Client: How can a small helical binder fit a site that mixes charged side chains, histidines, exposed leucines and loop backbone? My target is the CsgBAC operon transcriptional regulatory protein from Roseovarius.

Target sequence: MLPDPEPSEANDIANACQSKPSKLKAHNAAVIAKLTAREFQIMDFIAKGERNKTIARLLGLSEHTIKLHVHNIFGKIGVDNRTSAARWYLSKNAQLEIE

Starting 75-residue minibinder: SPMEELQRFEKLAERVYEIAKTKGKEEARKAALELAKKLGKAGTKAARDALDTLDNIASHAGISPEEVREVYRNA

Backbone model:
């Protein structure tokens, strides 16, 4: 009988959702509201894996300015590295514009 | 367009940082306060977004963010 080798997986999913989805969504919405239009553009590029030098060229800004923006974005969303920022952006409600 | 306005202000903010590196903190402070005044007079969303960029650049150049915001507010 194989129908529920997954009861523990349901528990794992419930544990992952212990942070109340509505409260997490409200937190992400508050963070998203703090990002400027430029910071959203930069996060799109980060999620695509673009390097700061490329982002700077595409936006017509210096690489130093992009580094400052990236640092500020990390502080706003509460991450300390680029991979976590990309993961946050792809997996969170930054896609509110799609809804 | 608002995005063109934002980029224009962002380029001016970049010049503040370049001035800090090449001409010193006092010249950069003067440039930052002049830009803050322009942003306050514009009063657009693009200007408000650019103020955040100016704050970050000013802080990294050792310029008082409080002074920048006061000039913005009073412009």
């Amino acid at each position: 009988m194989l129908p529920d080798p997954e009861p523990s997986e349901a528990n794992d999913i419930a544990n992952a959702c212990q942070s109340k989805p509505s409260k997490l969504k409200a937190h992400n919405a508050a963070v998203i509201a703090k990002l400027t239009a430029r910071e959203f553009q930069i996060m799109d590029f980060i999620a695509k894996g673009e390097r700061n030098k490329t982002i700077a060229r595409l936006l017509g800004l210096s690489e130093h300015t992009i580094k400052l923006h990236v640092h500020n974005i990390f502080g706003k969303i509460g991450v300390d590295n680029r991979t976590s920022a990309a993961r946050w952006y792809l997996s969170k409600n930054a896609q509110l514009e799609i809804e | 367009s608002p995005m063109e306005e934002l980029q224009r202000f962002e380029k001016l903010a970049e010049r503040v940082y370049e001035i800090a590196k090449t001409k010193g903190k006092e010249e950069a402070r003067k440039a930052a306060l002049e830009l803050a005044k322009k942003l306050g007079k514009a009063g657009t969303k693009a200007a408000r977004d650019a103020l955040d960029t100016l704050d970050n650049i000013a802080s990294h150049a050792g310029i008082s963010p409080e002074e920048v915001r006061e000039v913005y507010r009073n412009a």

Consultant: Polar groups that give up water need new partners, while nonpolar surfaces need cover. Your binder approaches the site with helices 1 and 3. All structures and binding effects here are computed, not measured.

Client: On helix 1, the binder's Y17 lies against the target's H64 and hydrogen-bonds to it. What about Y to F at position 17?

Consultant: Predicted affinity is about unchanged, so the starting design stays. The hydroxyl may be dispensable, but the mutant cannot be placed reliably, which leaves that in doubt.

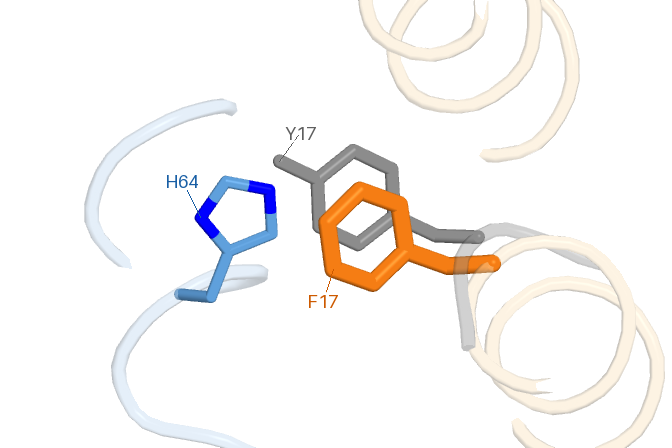
Y to F at position 17 beside the target's H64, with the old side chain gray, the new one orange and target residues blue. Each close-up shows one of several predicted models, with close polar atoms joined by dashes; some don't hold up in repeat predictions, and the text doesn't count them.

Client: On helix 3, D52 only grazes the target's T36. What does D to E at position 52 do?

Consultant: Predicted affinity rises sharply, making this the best design so far. E52 forms a salt bridge with the target's K76. The extra methylene probably supplies the reach, and the gain seems to outweigh having the target's negative E39 nearby.

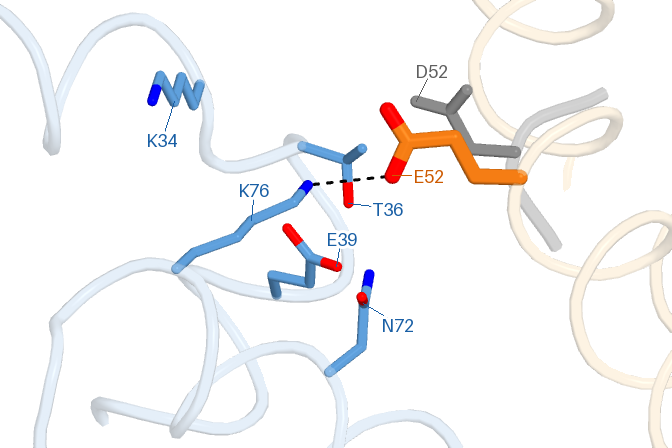
D to E at position 52, with the target's T36, E39 and K76.

Client: Q7 in helix 1 hydrogen-bonds to the backbone of the target's L59. And Q to R at position 7?

Consultant: That mutant is predicted to bind more weakly, so Q7 stays. Arginine merely brushes the target's R38, L59 and G60. Losing the hydrogen bond is a likely cost, as is bringing positive charge near R38.

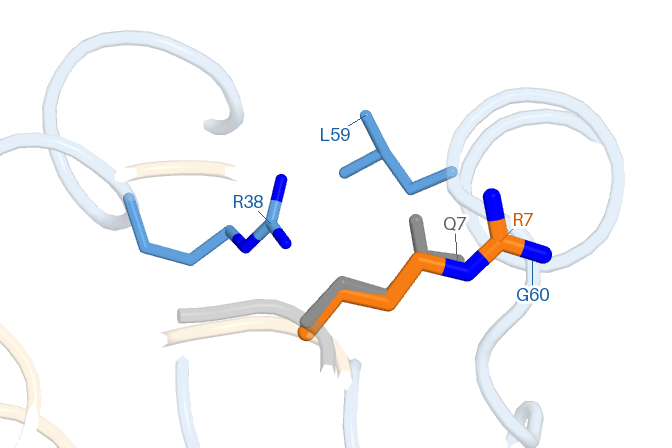
Q to R at position 7, with the target's R38, L59 and G60.

Client: L6, also in helix 1, makes slight contact with the target's R38. How does L to E at position 6 fare?

Consultant: It is predicted to destabilize the complex badly, and L6 is kept. No dependable pose emerges, and leucine's slight contact doesn't explain so large a loss. An acid near an arginine is no guarantee of a salt bridge.

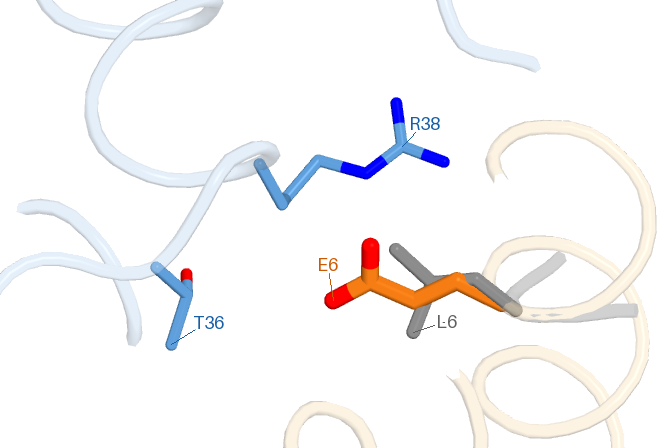
L to E at position 6, with the target's T36 and R38.

Client: D49 in helix 3 rests against the target's T36. What about D to I at position 49?

Consultant: Predicted affinity falls steeply, so we keep D49. The mutant's placement is uncertain, but a branched hydrocarbon may be a poor substitute for a small acid here.

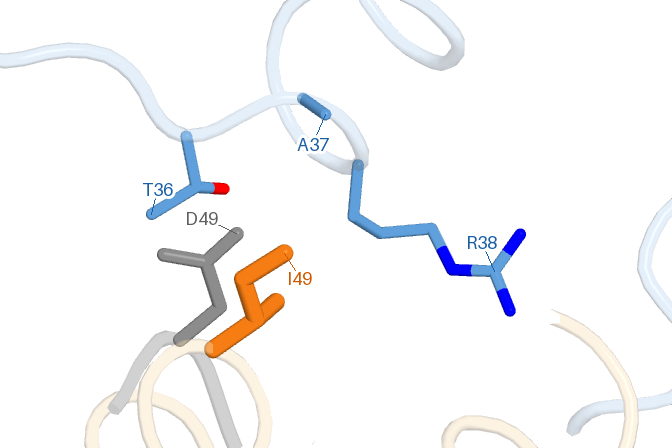
D to I at position 49, with the target's T36, A37 and R38.

Client: Our E52 pairs with the target's K76 but sits near its E39. Suppose we make E to L at position 52?

Consultant: The mutant is predicted to bind far more weakly, and E52 remains. There is no trustworthy pose. Leucine removes any repulsion from E39, but it also gives up the salt bridge, which presumably matters more.

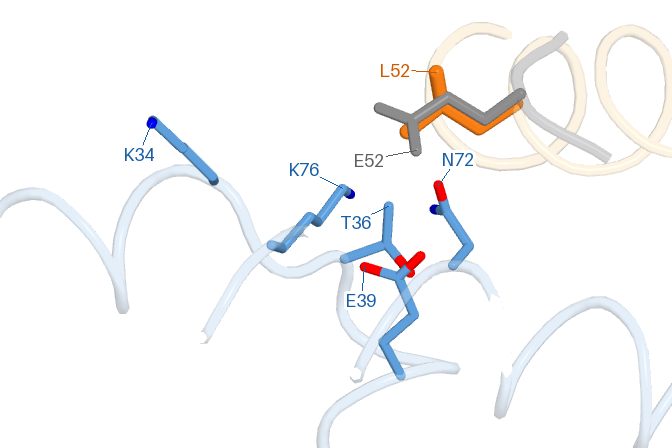
E to L at position 52, with the target's E39 and K76.

Client: E10 in helix 1 forms a salt bridge with the target's R38 and leans on L61. And E to Q at position 10?

Consultant: A large fall in predicted affinity leaves E10 in place. The mutant has no well-defined binding mode. Glutamine is nearly the same shape but neutral, which suggests that charge pairing with R38 is what counts.

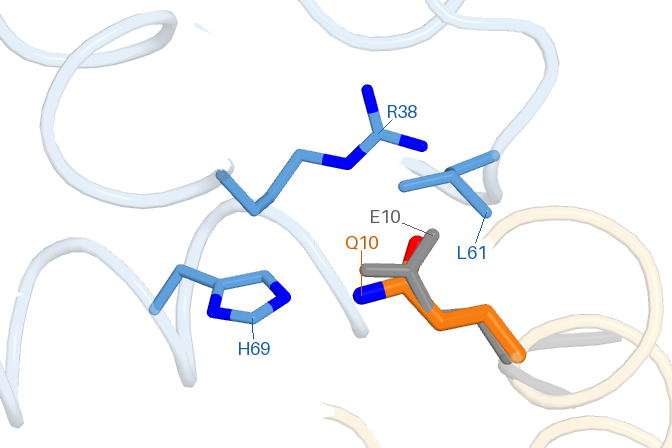
E to Q at position 10, overlaid on the earlier design's pose, with the target's R38, L61 and H69.

Client: E14 in helix 1 touches the target's L61, S62 and T65, hydrogen-bonding to T65 and to both the side chain and backbone of S62. What follows from E to D at position 14?

Consultant: Predicted affinity falls, so E14 stays. Aspartate keeps those hydrogen bonds but no longer packs against T65. Elsewhere, the binder's E10 gains a hydrogen bond to H69 and its H60 meets H64, while E10 leaves L61 and K11 loses its bond to G60. The shorter side chain may shift how the binder sits.

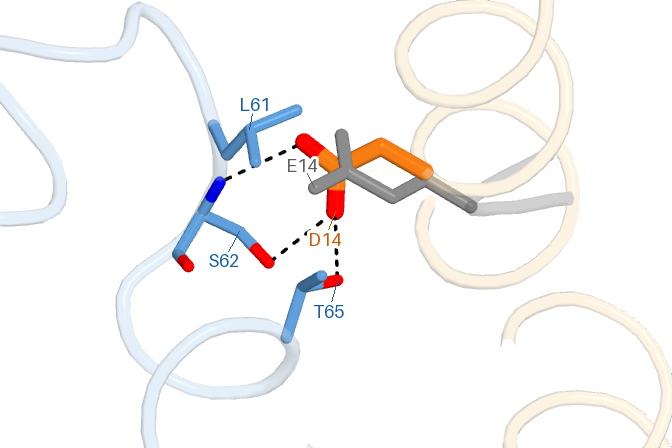
E to D at position 14, with the target's L61, S62 and T65.

Client: K11 in helix 1 hydrogen-bonds to the backbone of the target's G60. What about K to E at position 11?

Consultant: This is predicted to destabilize the complex greatly, and K11 is retained. The pose is unreliable, but a carboxylate may sit badly beside the loop's carbonyl oxygens and the binder's own E10 and E14.

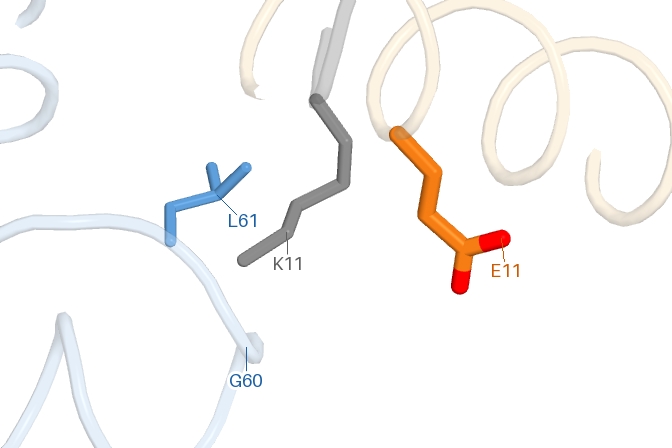
K to E at position 11, with the target's G60 and L61.

Client: Back to D49, against the target's T36. How about D to E at position 49?

Consultant: The mutant is predicted to bind more weakly, so aspartate stays. Glutamate keeps the T36 contact and even adds a hydrogen bond to the backbone of the target's A37. The contacts don't account for the loss, though a longer side chain could cost more to hold still.

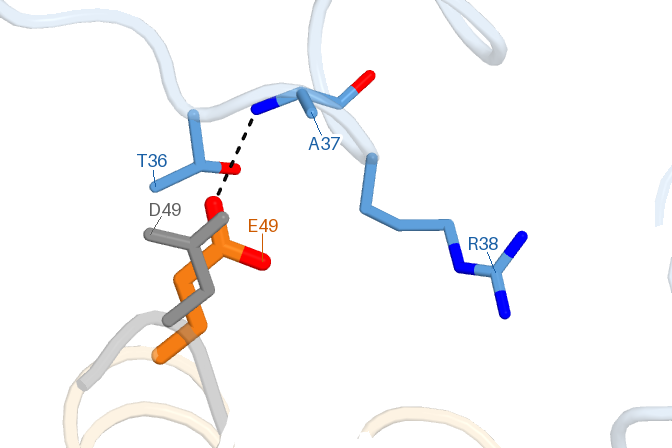
D to E at position 49, with the target's T36, A37 and R38.

Client: And D to Q at position 49, at that same T36 contact?

Consultant: Predicted affinity falls a long way, with no credible pose, and D49 stays again. Both neutral replacements fare worse than glutamate, so this position seems to favor negative charge, preferably on a short side chain.

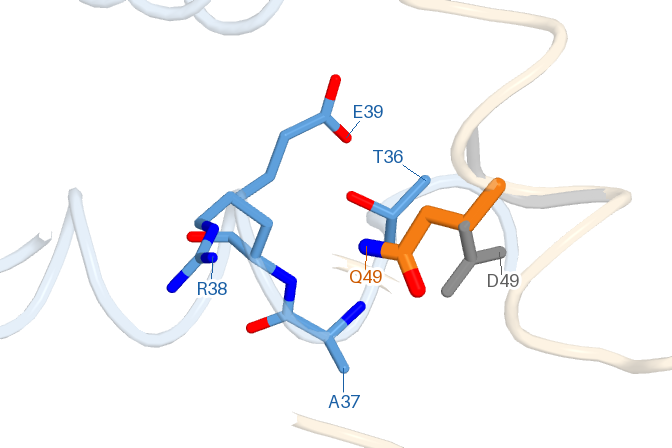
D to Q at position 49, overlaid on the earlier design's pose, with the target's T36, A37, R38 and E39.

Client: What of E to M at position 52, where glutamate bridges to the target's K76?

Consultant: Much weaker binding is predicted, so we keep E52. The mutant cannot be positioned with confidence. Methionine has length without charge, and aspartate has charge with less reach, so pairing with K76 appears to need both.

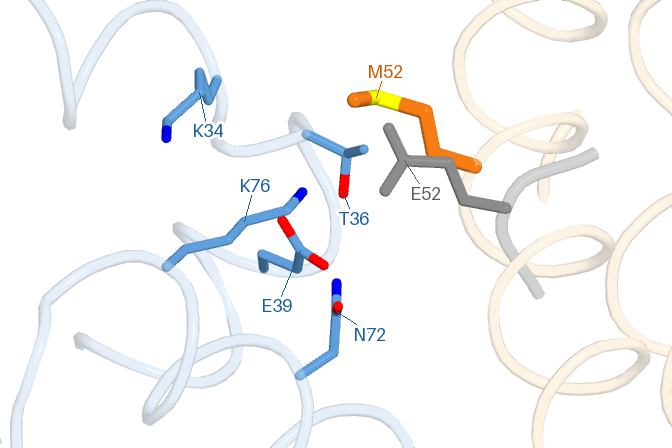
E to M at position 52, with the target's E39 and K76.

Client: E14 holds that hydrogen-bond network with the target's S62 and T65. What does E to R at position 14 give?

Consultant: It is predicted to destabilize the complex severely, and E14 remains. No clear pose results. Arginine is bulkier and donates hydrogen bonds, so it probably cannot replace a carboxylate that accepts them.

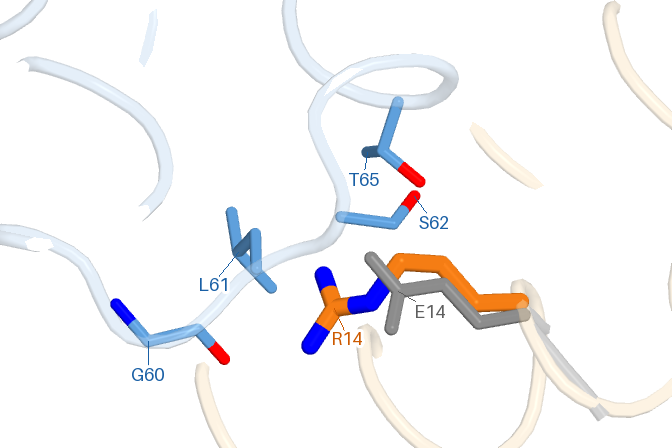
E to R at position 14, overlaid on the earlier design's pose, with the target's L61, S62 and T65.

Client: The binder's H60, in helix 3, lies against the target's L68. What about H to E at position 60?

Consultant: This mutant is predicted to bind much more tightly and becomes the best design so far. E60 trades the L68 contact for a hydrogen bond to the target's H64, and the binder's E10 gains one to H69. The H64 bond is the likelier explanation, since the H69 bond also appears in the D14 mutant, which has lower predicted affinity.

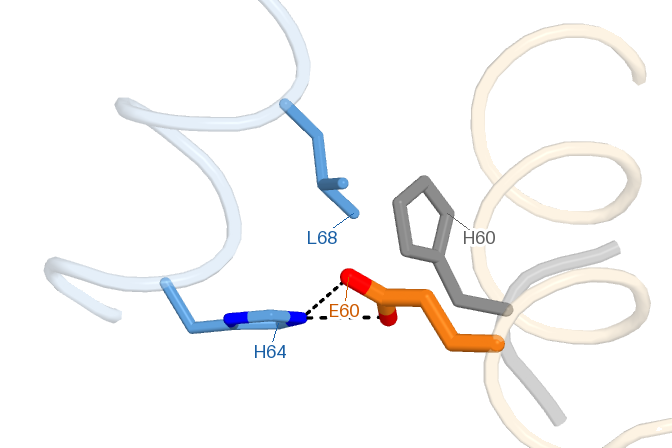
H to E at position 60, with the target's H64 and L68.

Client: M3, at the start of helix 1, skims the target's A37, R38 and Q41. And M to K at position 3?

Consultant: Predicted affinity falls heavily, so M3 is kept. Lysine makes no lasting contact with the target, although the binder's L6 now settles against R38. Repulsion between the lysine and R38 is a plausible cause.

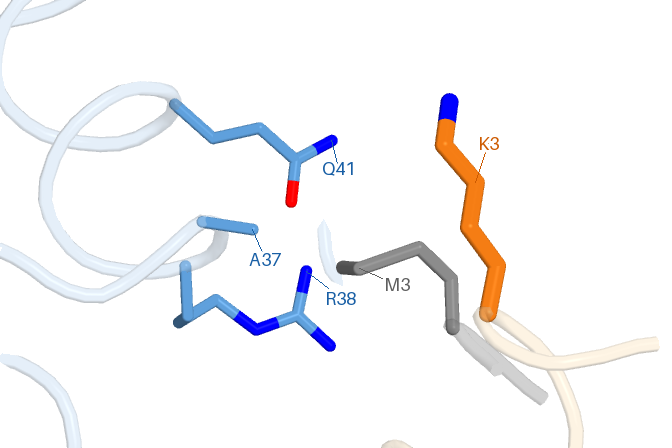
M to K at position 3, with the target's A37, R38 and Q41.

Client: T53 in helix 3 has only glancing contact with the target's T65 and H69. How does T to I at position 53 do?

Consultant: It is predicted to stabilize the complex, and it carries forward into the best design so far. Isoleucine nestles against the target's L68 and H69, while the binder's M3 now rests on R38. A larger, nonpolar side chain probably covers that patch better than threonine can.

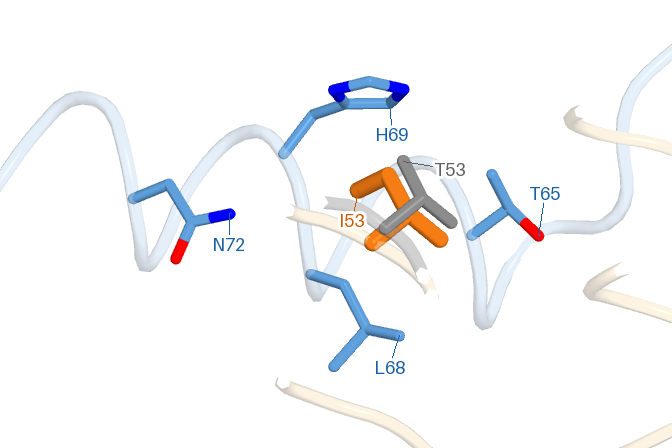
T to I at position 53, with the target's T65, L68 and H69.

Client: Returning to K11 and its bond to the target's G60 backbone, what about K to L at position 11?

Consultant: Predicted affinity holds about level, and K11 stays. Leucine gives up the hydrogen bond but lies against the target's L61, apparently an even trade. So the loss with glutamate probably reflects adding negative charge more than removing lysine.

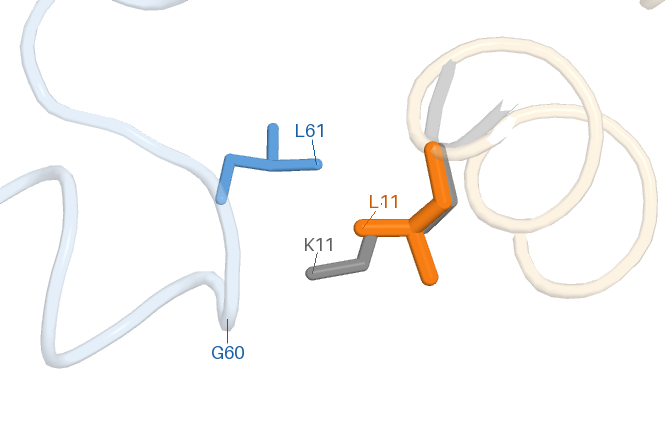
K to L at position 11, with the target's G60 and L61.

Client: Which design comes out best overall?

Consultant: The one with three mutations: D to E at position 52, T to I at position 53 and H to E at position 60. It is predicted to bind far more tightly than the start, with a confidently modelled interface.

Final sequence: SPMEELQRFEKLAERVYEIAKTKGKEEARKAALELAKKLGKAGTKAARDALEILDNIASEAGISPEEVREVYRNA

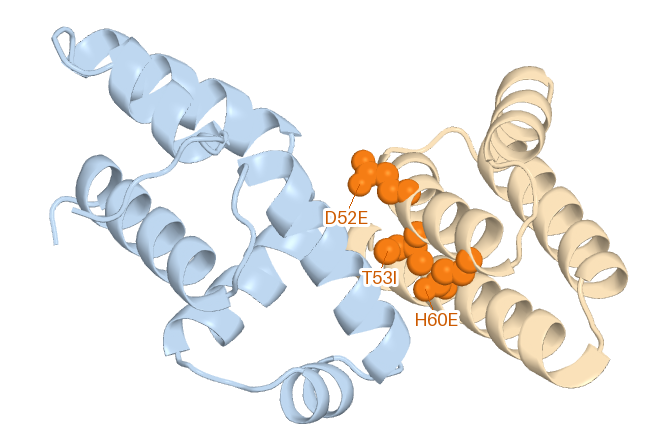
The final complex, with the target pale blue, the binder pale orange and the side chains that differ from the start as orange spheres.

Client: So what does this target want from a binder?

Consultant: The predictions favor well-placed acids around a small nonpolar patch. Glutamates carry much of the interface: the binder's E10 pairs with the target's R38, E52 with K76, E14 with S62 and T65, and E60 with H64. Position 49 prefers the shorter aspartate, against T36. The binder's I53 and I57 cover the target's L68, joined by N56, which also hydrogen-bonds to N72, though positions 56 and 57 are untested. Q7 suits the target's loop backbone at L59 and G60, position 11 accepts lysine or leucine, and position 17 seems to tolerate either tyrosine or phenylalanine.

The predictions argue against neutral side chains at binder positions 10, 49 and 52, shorter acids at 14 and 52, and positive charge at 3, 7 and 14. They also disfavor glutamate at 6 and 11, so an added acid seems to help only where it can reach a suitable partner.